# Varying a minibinder against the regulatory protein MarR

The target was the bacterial regulatory protein MarR.

Target sequence: MNQRKVIRCLRGLNCMVRRYTHSFAGRREVERLTGNNGWIIGYLADNDGIDIYQKTIEEHFMIARSTTSRILSSLEADGFIIRRSVDSDARLKKIELTDKSRAIREMMYMDIDSLERALLEGFSGRETYELVGYLDRMMENITRAHEQMQI

Starting minibinder: MKTREEEEAEDFQLRVLLEYLRAVRRREEAVARGAPPNSPVKGYYFFAWLLLLPLSFLSAFRIWRRSR

Computed backbone of the complex, before any changes:
């Protein structure tokens, strides 16, 4: 049949990654415990040392205020985050991860590590660095070509 | 045949995969400069976790971002 093309390989890889991770037990437990809001815990963990407010989340993710408030209230009620007023402005509530979120984060780390080991088995750090560089160049090429298109 | 919503969710998932790989590269650079091997870097845990989530969540998340 046809030779594999770069585009078909990228879409095929994406499909296989999803099939591989579908059955991860840690993922299911994290989402059960967090009400499908593990992504917030991941976001906050990535931004440790930076003051994150509800408005930061609303603007960064372009999510409605009411939706964001409901999500944060649920996580706070379950003890995974706290919201702390800033002395200078009572409307500003700084969001911080609690120690209870540590167990959630550890389960997340285990699943993420499993994916990384499987995906990048046999790759050196240099090979990974170069691979991402090649993918970035392809994305730039397509973006530029699309902008130049007369449609 | 896939629906339009399924195609859009898969395209977003491919974007998430690429962002995860970019975060992996940033971590490798940090480790090369002396950071601990498991140091947090911007985007690593967020995109890695999004990559593990089902397409139905990614479709909903994409809609949230568009609707403000």
């Amino acid at each position: 049949m046809n030779q594999r093309k770069v585009i078909r390989c990228l879409r095929g890889l994406n499909c296989m990654v999803r099939r591989y991770t579908h059955s991860f037990a840690g993922r299911r437990e994290v989402e059960r415990l967090t009400g499908n809001n593990g992504w917030i815990i991941g976001y906050l963990a990535d931004n440790d040392g930076i003051d994150i407010y509800q408005k930061t989340i609303e603007e960064h993710f372009m999510i409605a205020r009411s939706t964001t408030s409901r999500i944060l209230s649920s996580l706070e009620a379950d003890g995974f985050i706290i919201r702390r007023s800033v002395d200078s402005d009572a409307r500003l509530k700084k969001i911080e991860l609690t120690d209870k979120s540590r167990a959630i984060r550890e389960m997340m780390y285990m699943d993420i590590d499993s994916l990384e080991r499987a995906l990048l088995e046999g790759f050196s750090g240099r090979e990974t660095y170069e691979l991402v560089g090649y993918l970035d160049r392809m994305m730039e090429n397509i973006t530029r070509a699309h902008e130049q298109m007369q449609i | 045949m896939k629906t339009r919503e399924e195609e859009e969710a898969e395209d977003f998932q491919l974007r998430v995969l690429l962002e995860y790989l970019r975060a992996v590269r940033r971590r490798e650079e940090a480790v090369a400069r002396g950071a601990p091997p498991n140091s947090p870097v911007k985007g690593y845990y967020f995109f890695a976790w999004l990559l593990l989530l089902p397409l139905s969540f990614l479709s909903a998340f994409r809609i949230w971002r568009r609707s403000r």

Nothing here was measured: all structures and binding effects came from prediction.

## 1. E28P and Y44W

Judged against the starting design, which served as the first reference, E28P with Y44W caused a large reduction in predicted binding. The variant could not be placed reliably on MarR. Binder Tyr44 had rested on target Ile112 and hydrogen-bonded to Glu116, and tryptophan lacks its hydroxyl. Binder Glu28 had only grazed the target, but proline may have distorted the first helix there.

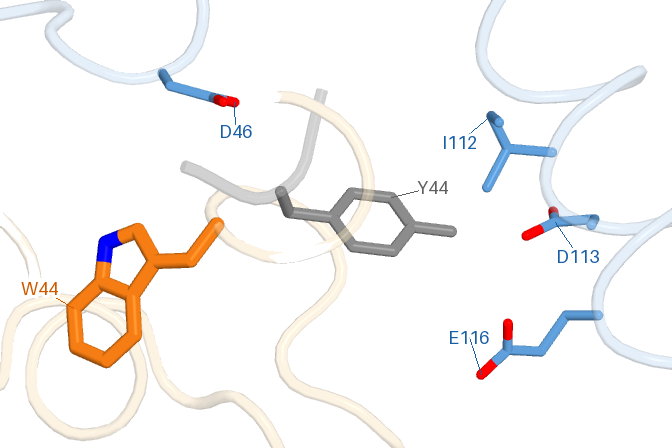
Y44W near target Asp46, Ile112 and Glu116, with the old side chain gray, the new one orange and target residues blue. Throughout, dashed lines are the polar contacts of just the one model drawn; the text goes by what most predictions agree on, which may be fewer bonds.

## 2. Y20F and G43R

Engineered into the reference, Y20F and G43R roughly preserved predicted binding. Binder Phe20 settled against target Ile112, whereas the tyrosine had only brushed Glu116 and Leu119. In the binder's loop, Arg43 lost the backbone hydrogen bond from Gly43 to target Asp46. Gains and losses may have cancelled, and the reference stayed unchanged.

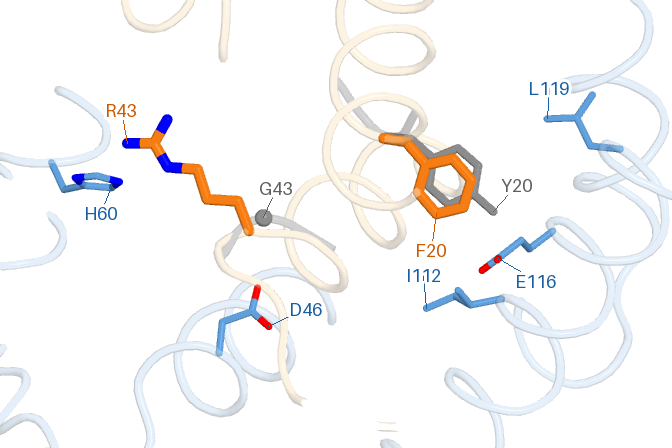
Y20F and G43R with target Asp46, His60, Ile112, Glu116 and Leu119.

## 3. R4E, E28L and L55R

Put simply, R4E, E28L and L55R made the binder stick much more tightly in the prediction. In the binder's third helix, Leu55 had lain against target Arg18. Arg55 instead lay along Glu31, Gly35 and Asn36, with a backbone hydrogen bond to Glu31, and this polar, acidic patch plausibly suited a long, positive side chain.

Binder Leu28 gained contact with target Thr128, while position 4 had no lasting contact before or after. No substitution could be credited alone, and all three entered the new reference.

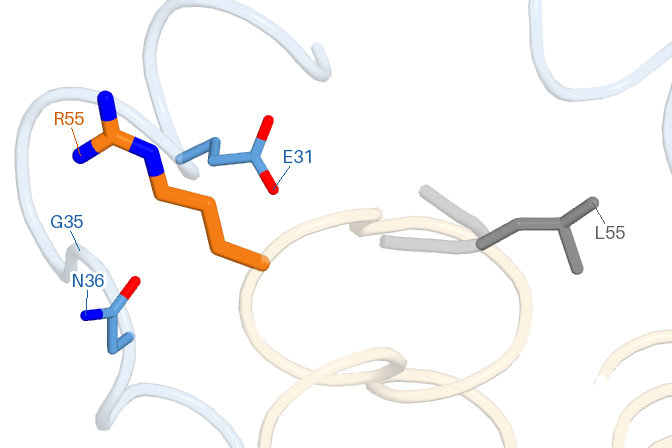
L55R near target Glu31, Gly35 and Asn36, with the old binder overlaid on the new pose.

## 4. K42M, L51N and L53S

The variant with K42M, L51N and L53S was predicted to bind far worse than the reference, with no dependable placement. Binder Leu53, just after the second helix, had nestled among target Arg27, Val30, Glu31 and Met108, a space serine was probably too small to fill. Binder Lys42 and Leu51 had made only slight contact, though their replacement may also have mattered.

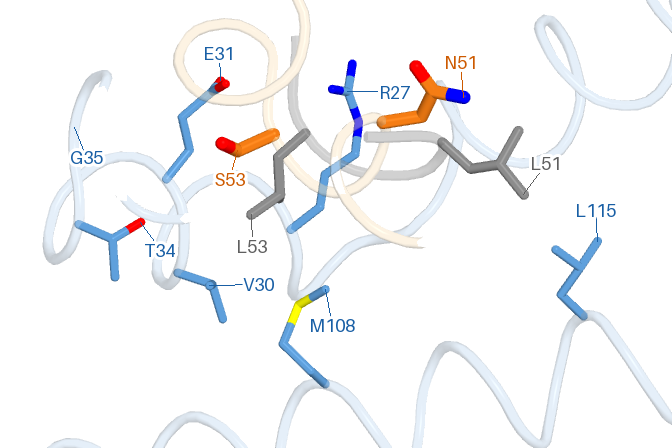
L53S and L51N overlaid on the earlier pose, near target Arg27, Val30, Glu31, Met108 and Leu115.

## 5. Y44E and R55H

Edited by Y44E and R55H, the binder was expected to bind much less strongly. Binder Tyr44 had lain against target Tyr109 and Ile112 and hydrogen-bonded to Glu116. Glutamate gave up those contacts and put a negative charge beside Glu116, probably causing repulsion. Binder His55 kept the backbone bond to target Glu31 but lost contact with Gly35.

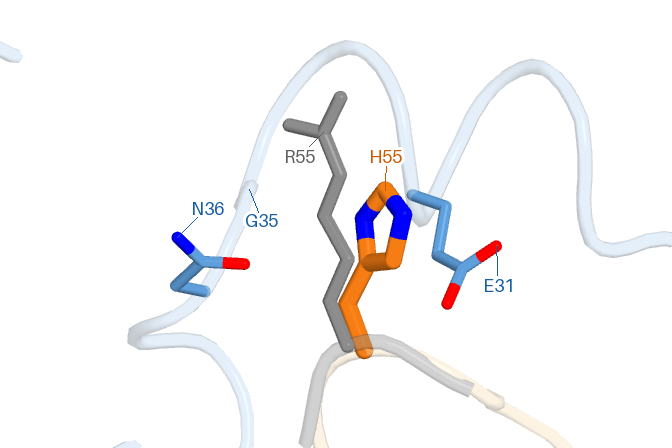
R55H beside target Glu31, Gly35 and Asn36.

## 6. R15L and R27F

The predicted effect of R15L with R27F was a large reduction in binding, leaving no credible complex. Binder Arg27, in the first helix, had formed a salt bridge with target Glu116 and a hydrogen bond to Tyr109. Phenylalanine could supply neither. Binder Arg15 had no regular partner on the target, making position 27 the likelier cause.

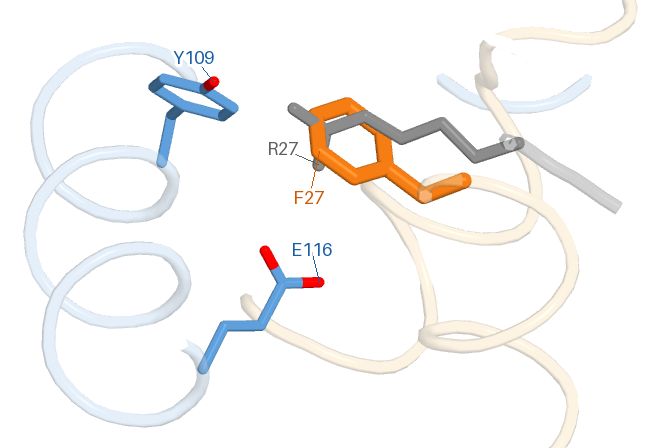
R27F overlaid on the earlier pose, near target Tyr109 and Glu116.

## 7. R27Y and L50R

Introduced into the reference, R27Y and L50R greatly loosened modelled binding, and the binder's position became uncertain. Tyrosine at binder position 27 could offer a hydrogen bond, but no charge to pair with target Glu116. Binder Leu50 had only skimmed target Trp39, so its contacts said little about the effect of arginine there.

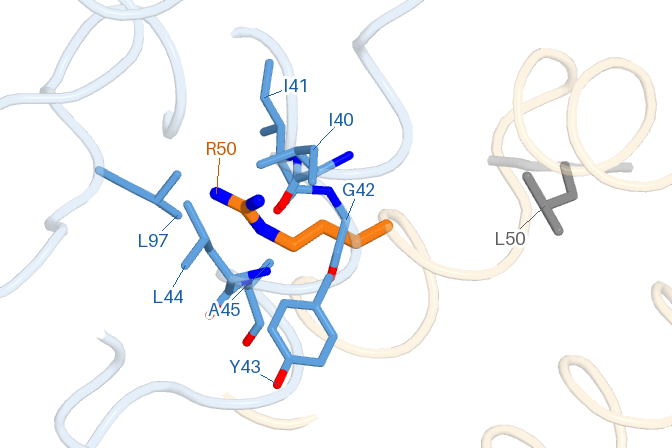
L50R overlaid on the earlier pose, near target Ile40, Ile41, Gly42, Tyr43 and Leu44.

## 8. R25K and L52R

In short, R25K and L52R made the predicted grip far weaker, with no trustworthy pose. Binder Leu52, in the second helix, had sat among target Thr21, Phe24, Met108, Asp111 and Ile112. Arginine was probably hard to accommodate in that largely nonpolar pocket. Lysine at binder position 25 looked milder, retaining the charge that had paired Arg25 with target Asp136.

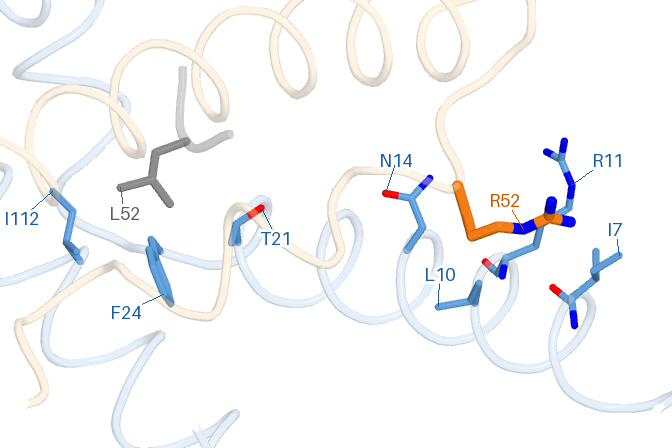
L52R overlaid on the earlier pose, with target residues including Thr21, Phe24 and Ile112.

## 9. R25L, R27D and G43R

The variant carrying R25L, R27D and G43R bound far worse in the model, which found no convincing placement. It removed the binder arginines that had formed salt bridges with target Asp136 and Glu116, and Asp27 may also have repelled the latter. G43R had been tolerated in variant 2, which cast more suspicion on the lost arginines.

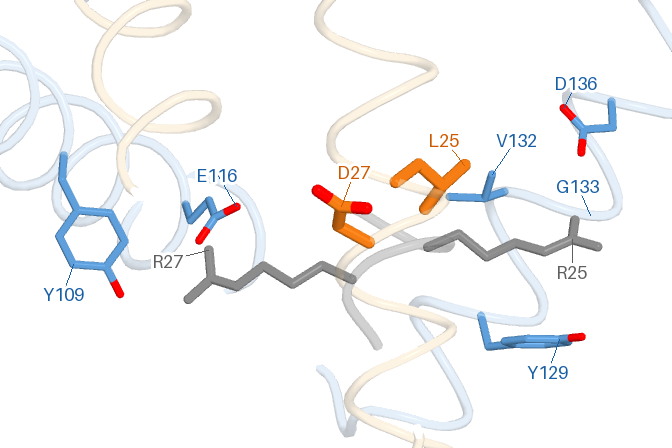
R25L and R27D overlaid on the earlier pose, near target Tyr109, Glu116, Tyr129 and Asp136.

## 10. F46L and L52D

With F46L and L52D, the binder was predicted to bind much less strongly. Binder Leu46 kept the phenylalanine's contacts with target Trp39, Tyr43 and Phe61. Binder Asp52, however, left Phe24, Met108 and Ile112 of the target to hydrogen-bond with His22, and the whole pose moved. Together with variant 8, this suggested that the pocket disfavored either charge.

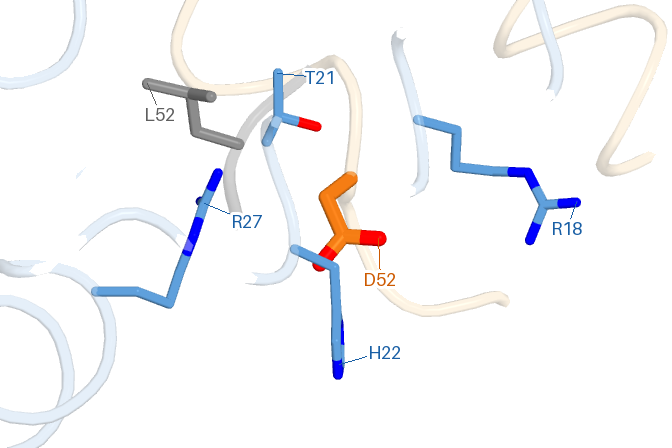
L52D near target Arg18, Thr21, His22 and Arg27, with the old binder overlaid on the new pose.

## 11. Q13R and A60F

Against the reference, the computed effect of Q13R with A60F was an improvement in binding. Binder Ala60, in the third helix, had made no lasting contact, but phenylalanine reached target Trp39 and Phe61. Added aromatic contact was a plausible source of the gain.

Binder Arg13 kept the glutamine's contacts with target Asn14 and Arg18, despite sharing the latter's charge. A new salt bridge from binder Glu10 to that arginine may have compensated. Both substitutions were carried forward.

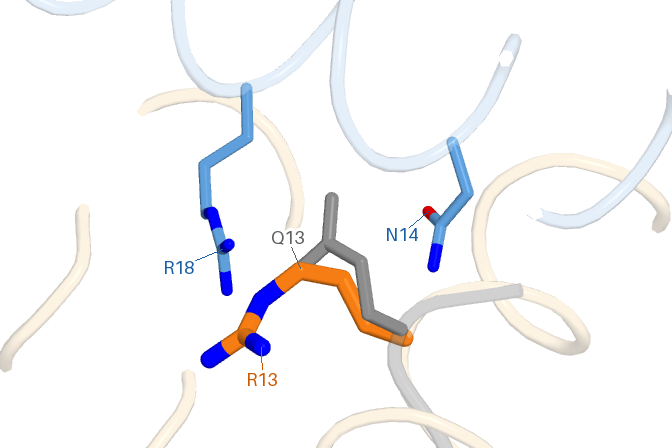
Q13R beside target Asn14 and Arg18.

## 12. L21H and E29L

Built into the new reference, L21H and E29L sharply loosened predicted binding, and no reliable complex emerged. Binder Glu29 had hydrogen-bonded to target Tyr129, which a leucine side chain could not do. Binder Leu21 had lightly touched target Leu119, Val132 and Leu135, greasy surroundings that may have suited histidine poorly.

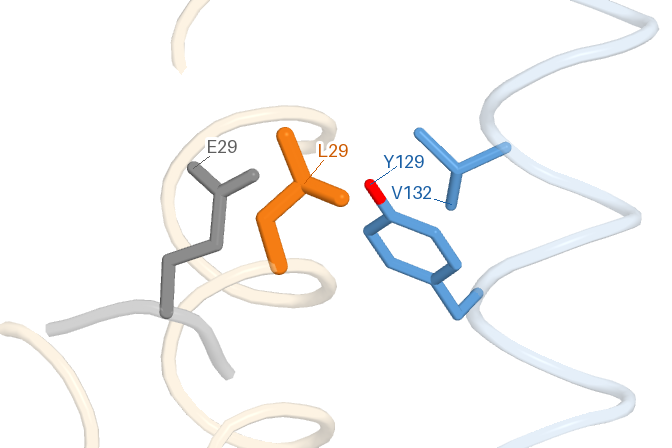
E29L near target Tyr129 and Val132.

## 13. R55Y and S67T

Simply put, R55Y and S67T made the binder stick less tightly in the model. Binder Arg55 had lain along target Glu31 and Gly35 and hydrogen-bonded to Asn36, whereas tyrosine found no lasting partner. Binder Thr67 lost only the serine's faint contact with target Phe61 and Met62, so position 55 seemed the larger loss.

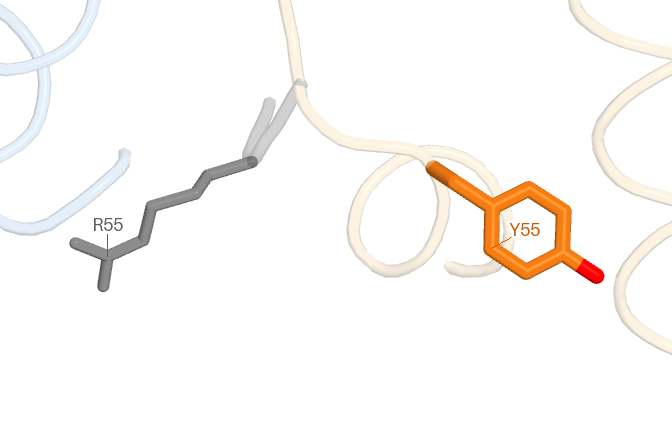
R55Y with the old binder overlaid on the new pose and no target residue near enough to draw.

## 14. R25E, L51F and R55D

The R25E, L51F and R55D variant was predicted to bind worse. Binder Glu25 replaced the salt bridge to target Asp136 with a meeting of negative charges, and binder Asp55 likewise faced target Glu31. Binder Phe51 gained contact with target Val17, Arg18 and Leu115, but any benefit was apparently outweighed by the charge reversals.

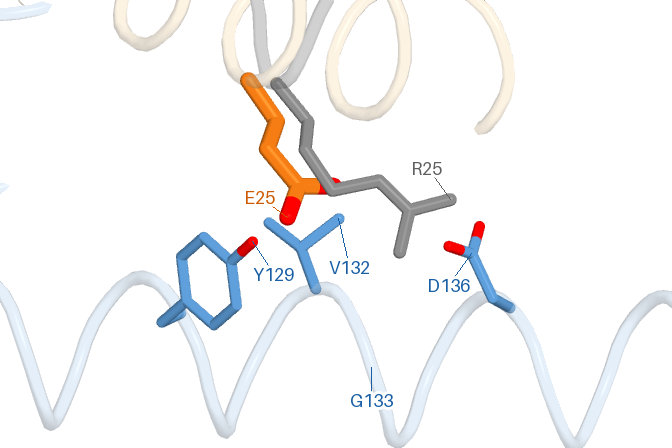
R25E near target Tyr129, Val132, Gly133 and Asp136.

## 15. V41K, A48R and R55K

Given V41K, A48R and R55K, the binder was expected to bind less strongly. Binder Lys55 kept its contacts with target Glu31 and Gly35 but lacked the hydrogen bond to Asn36. Binder Arg48 touched target Ile112 as alanine had, but its bulk may explain why binder Tyr44 and Tyr45 lost contact with that residue. Position 41 of the binder remained peripheral.

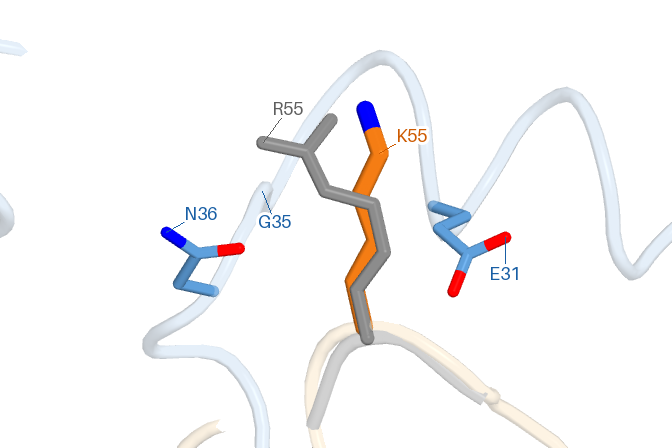
R55K beside target Glu31, Gly35 and Asn36.

## 16. E10A and P40E

The effect of E10A with P40E was a reduction in predicted binding. Binder Ala10 retained the backbone hydrogen bond to target Asn14 but lost the salt bridge to Arg18, possibly leaving repulsion from binder Arg13 unbalanced. In the binder's loop, Glu40 lost the proline's light contact with target Ala45, Asp46 and Asp48, an acidic stretch unlikely to welcome glutamate.

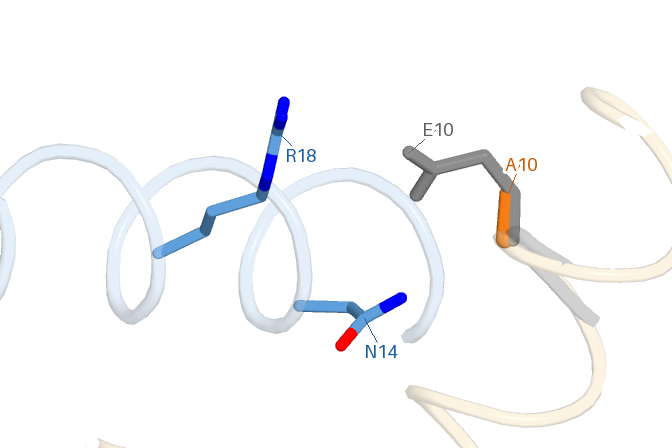
E10A near target Asn14 and Arg18.

## 17. L14Q and R27M

Placed in the reference, L14Q and R27M loosened computed binding. Binder Leu14 had rested against target Leu10 and Asn14, which glutamine only grazed. Binder Met27 had no lasting contact, and the salt bridge to target Glu116 was gone. Every replacement of binder Arg27 had accompanied a predicted loss, though none was tested alone.

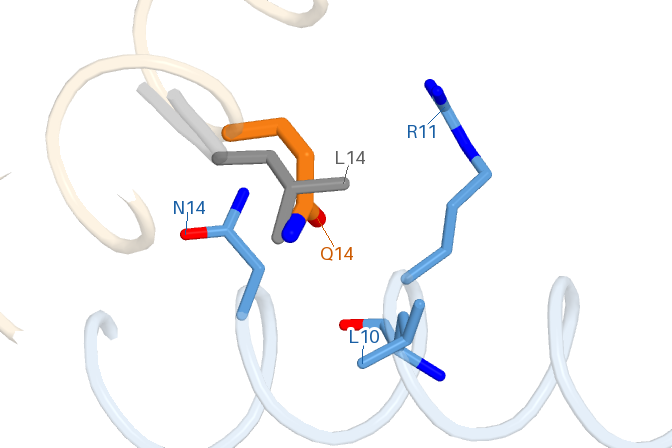
L14Q near target Leu10, Arg11 and Asn14.

## 18. A32E and L53Y

Put plainly, A32E and L53Y made the binder stick more tightly in the prediction. Binder Tyr53 kept the leucine's contacts with target Arg27, Val30, Glu31 and Met108 and added a hydrogen bond to Asp111. Its ring apparently filled the site while its hydroxyl reached a polar partner. Binder position 32 had no steady contact either way, so L53Y was the likelier contributor. Both substitutions were kept.

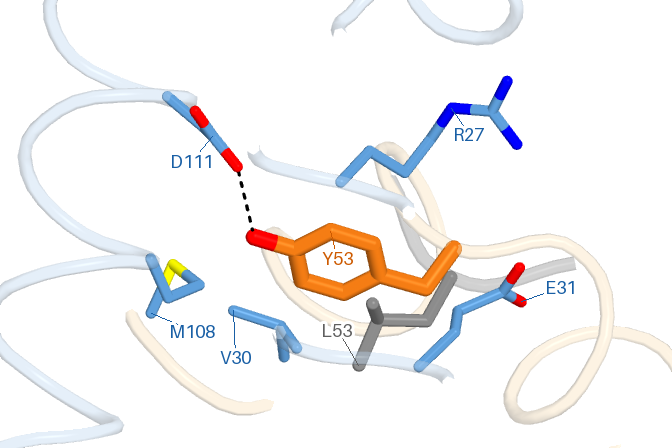
L53Y among target Arg27, Val30, Glu31, Met108 and Asp111.

## The resulting design

Variant 18 was the best overall, with a confidently modelled interface and far better predicted binding than the start. It carried R4E, Q13R, E28L, A32E, L53Y, L55R and A60F.

Final minibinder: MKTEEEEEAEDFRLRVLLEYLRAVRRRLEAVERGAPPNSPVKGYYFFAWLLLYPRSFLSFFRIWRRSR

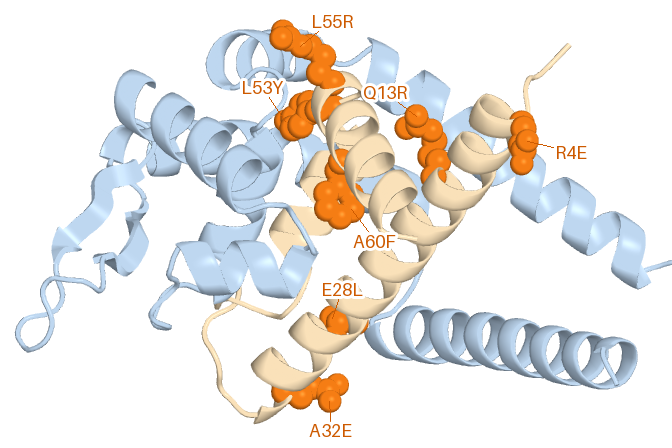
The final complex, with the target pale blue, the binder pale orange and side chains changed from the start as orange spheres.

## What MarR wanted from a binder

The predictions favored a hydrophobic and aromatic center, though substitutions were always tested in groups. Binder Tyr45, Trp49 and Leu52 gathered around target Met108, joined by Tyr53 with its hydrogen bond to Asp111. Binder Phe46 and Phe60 covered target Trp39 and Phe61, while the backbone of binder residues 43 to 46 hydrogen-bonded to target Asp46.

Around this center, the predictions favored matched polar partners. Binder Arg22 and Arg25 paired with target Asp136, Tyr44 with Glu116, and Glu29 with Tyr129. Arginine was preferred at binder position 55, beside target Glu31 and Asn36, and at 27, although its salt bridge to target Glu116 was not evident in the final model. Glutamate at binder position 10 also seemed worth keeping.

The predictions argued against acidic side chains at binder positions 25, 27, 44 and 55, all near acidic target residues. They also disfavored variants with either charge at 52, a small polar residue at 53, a bulky one at 48, or proline within the first helix.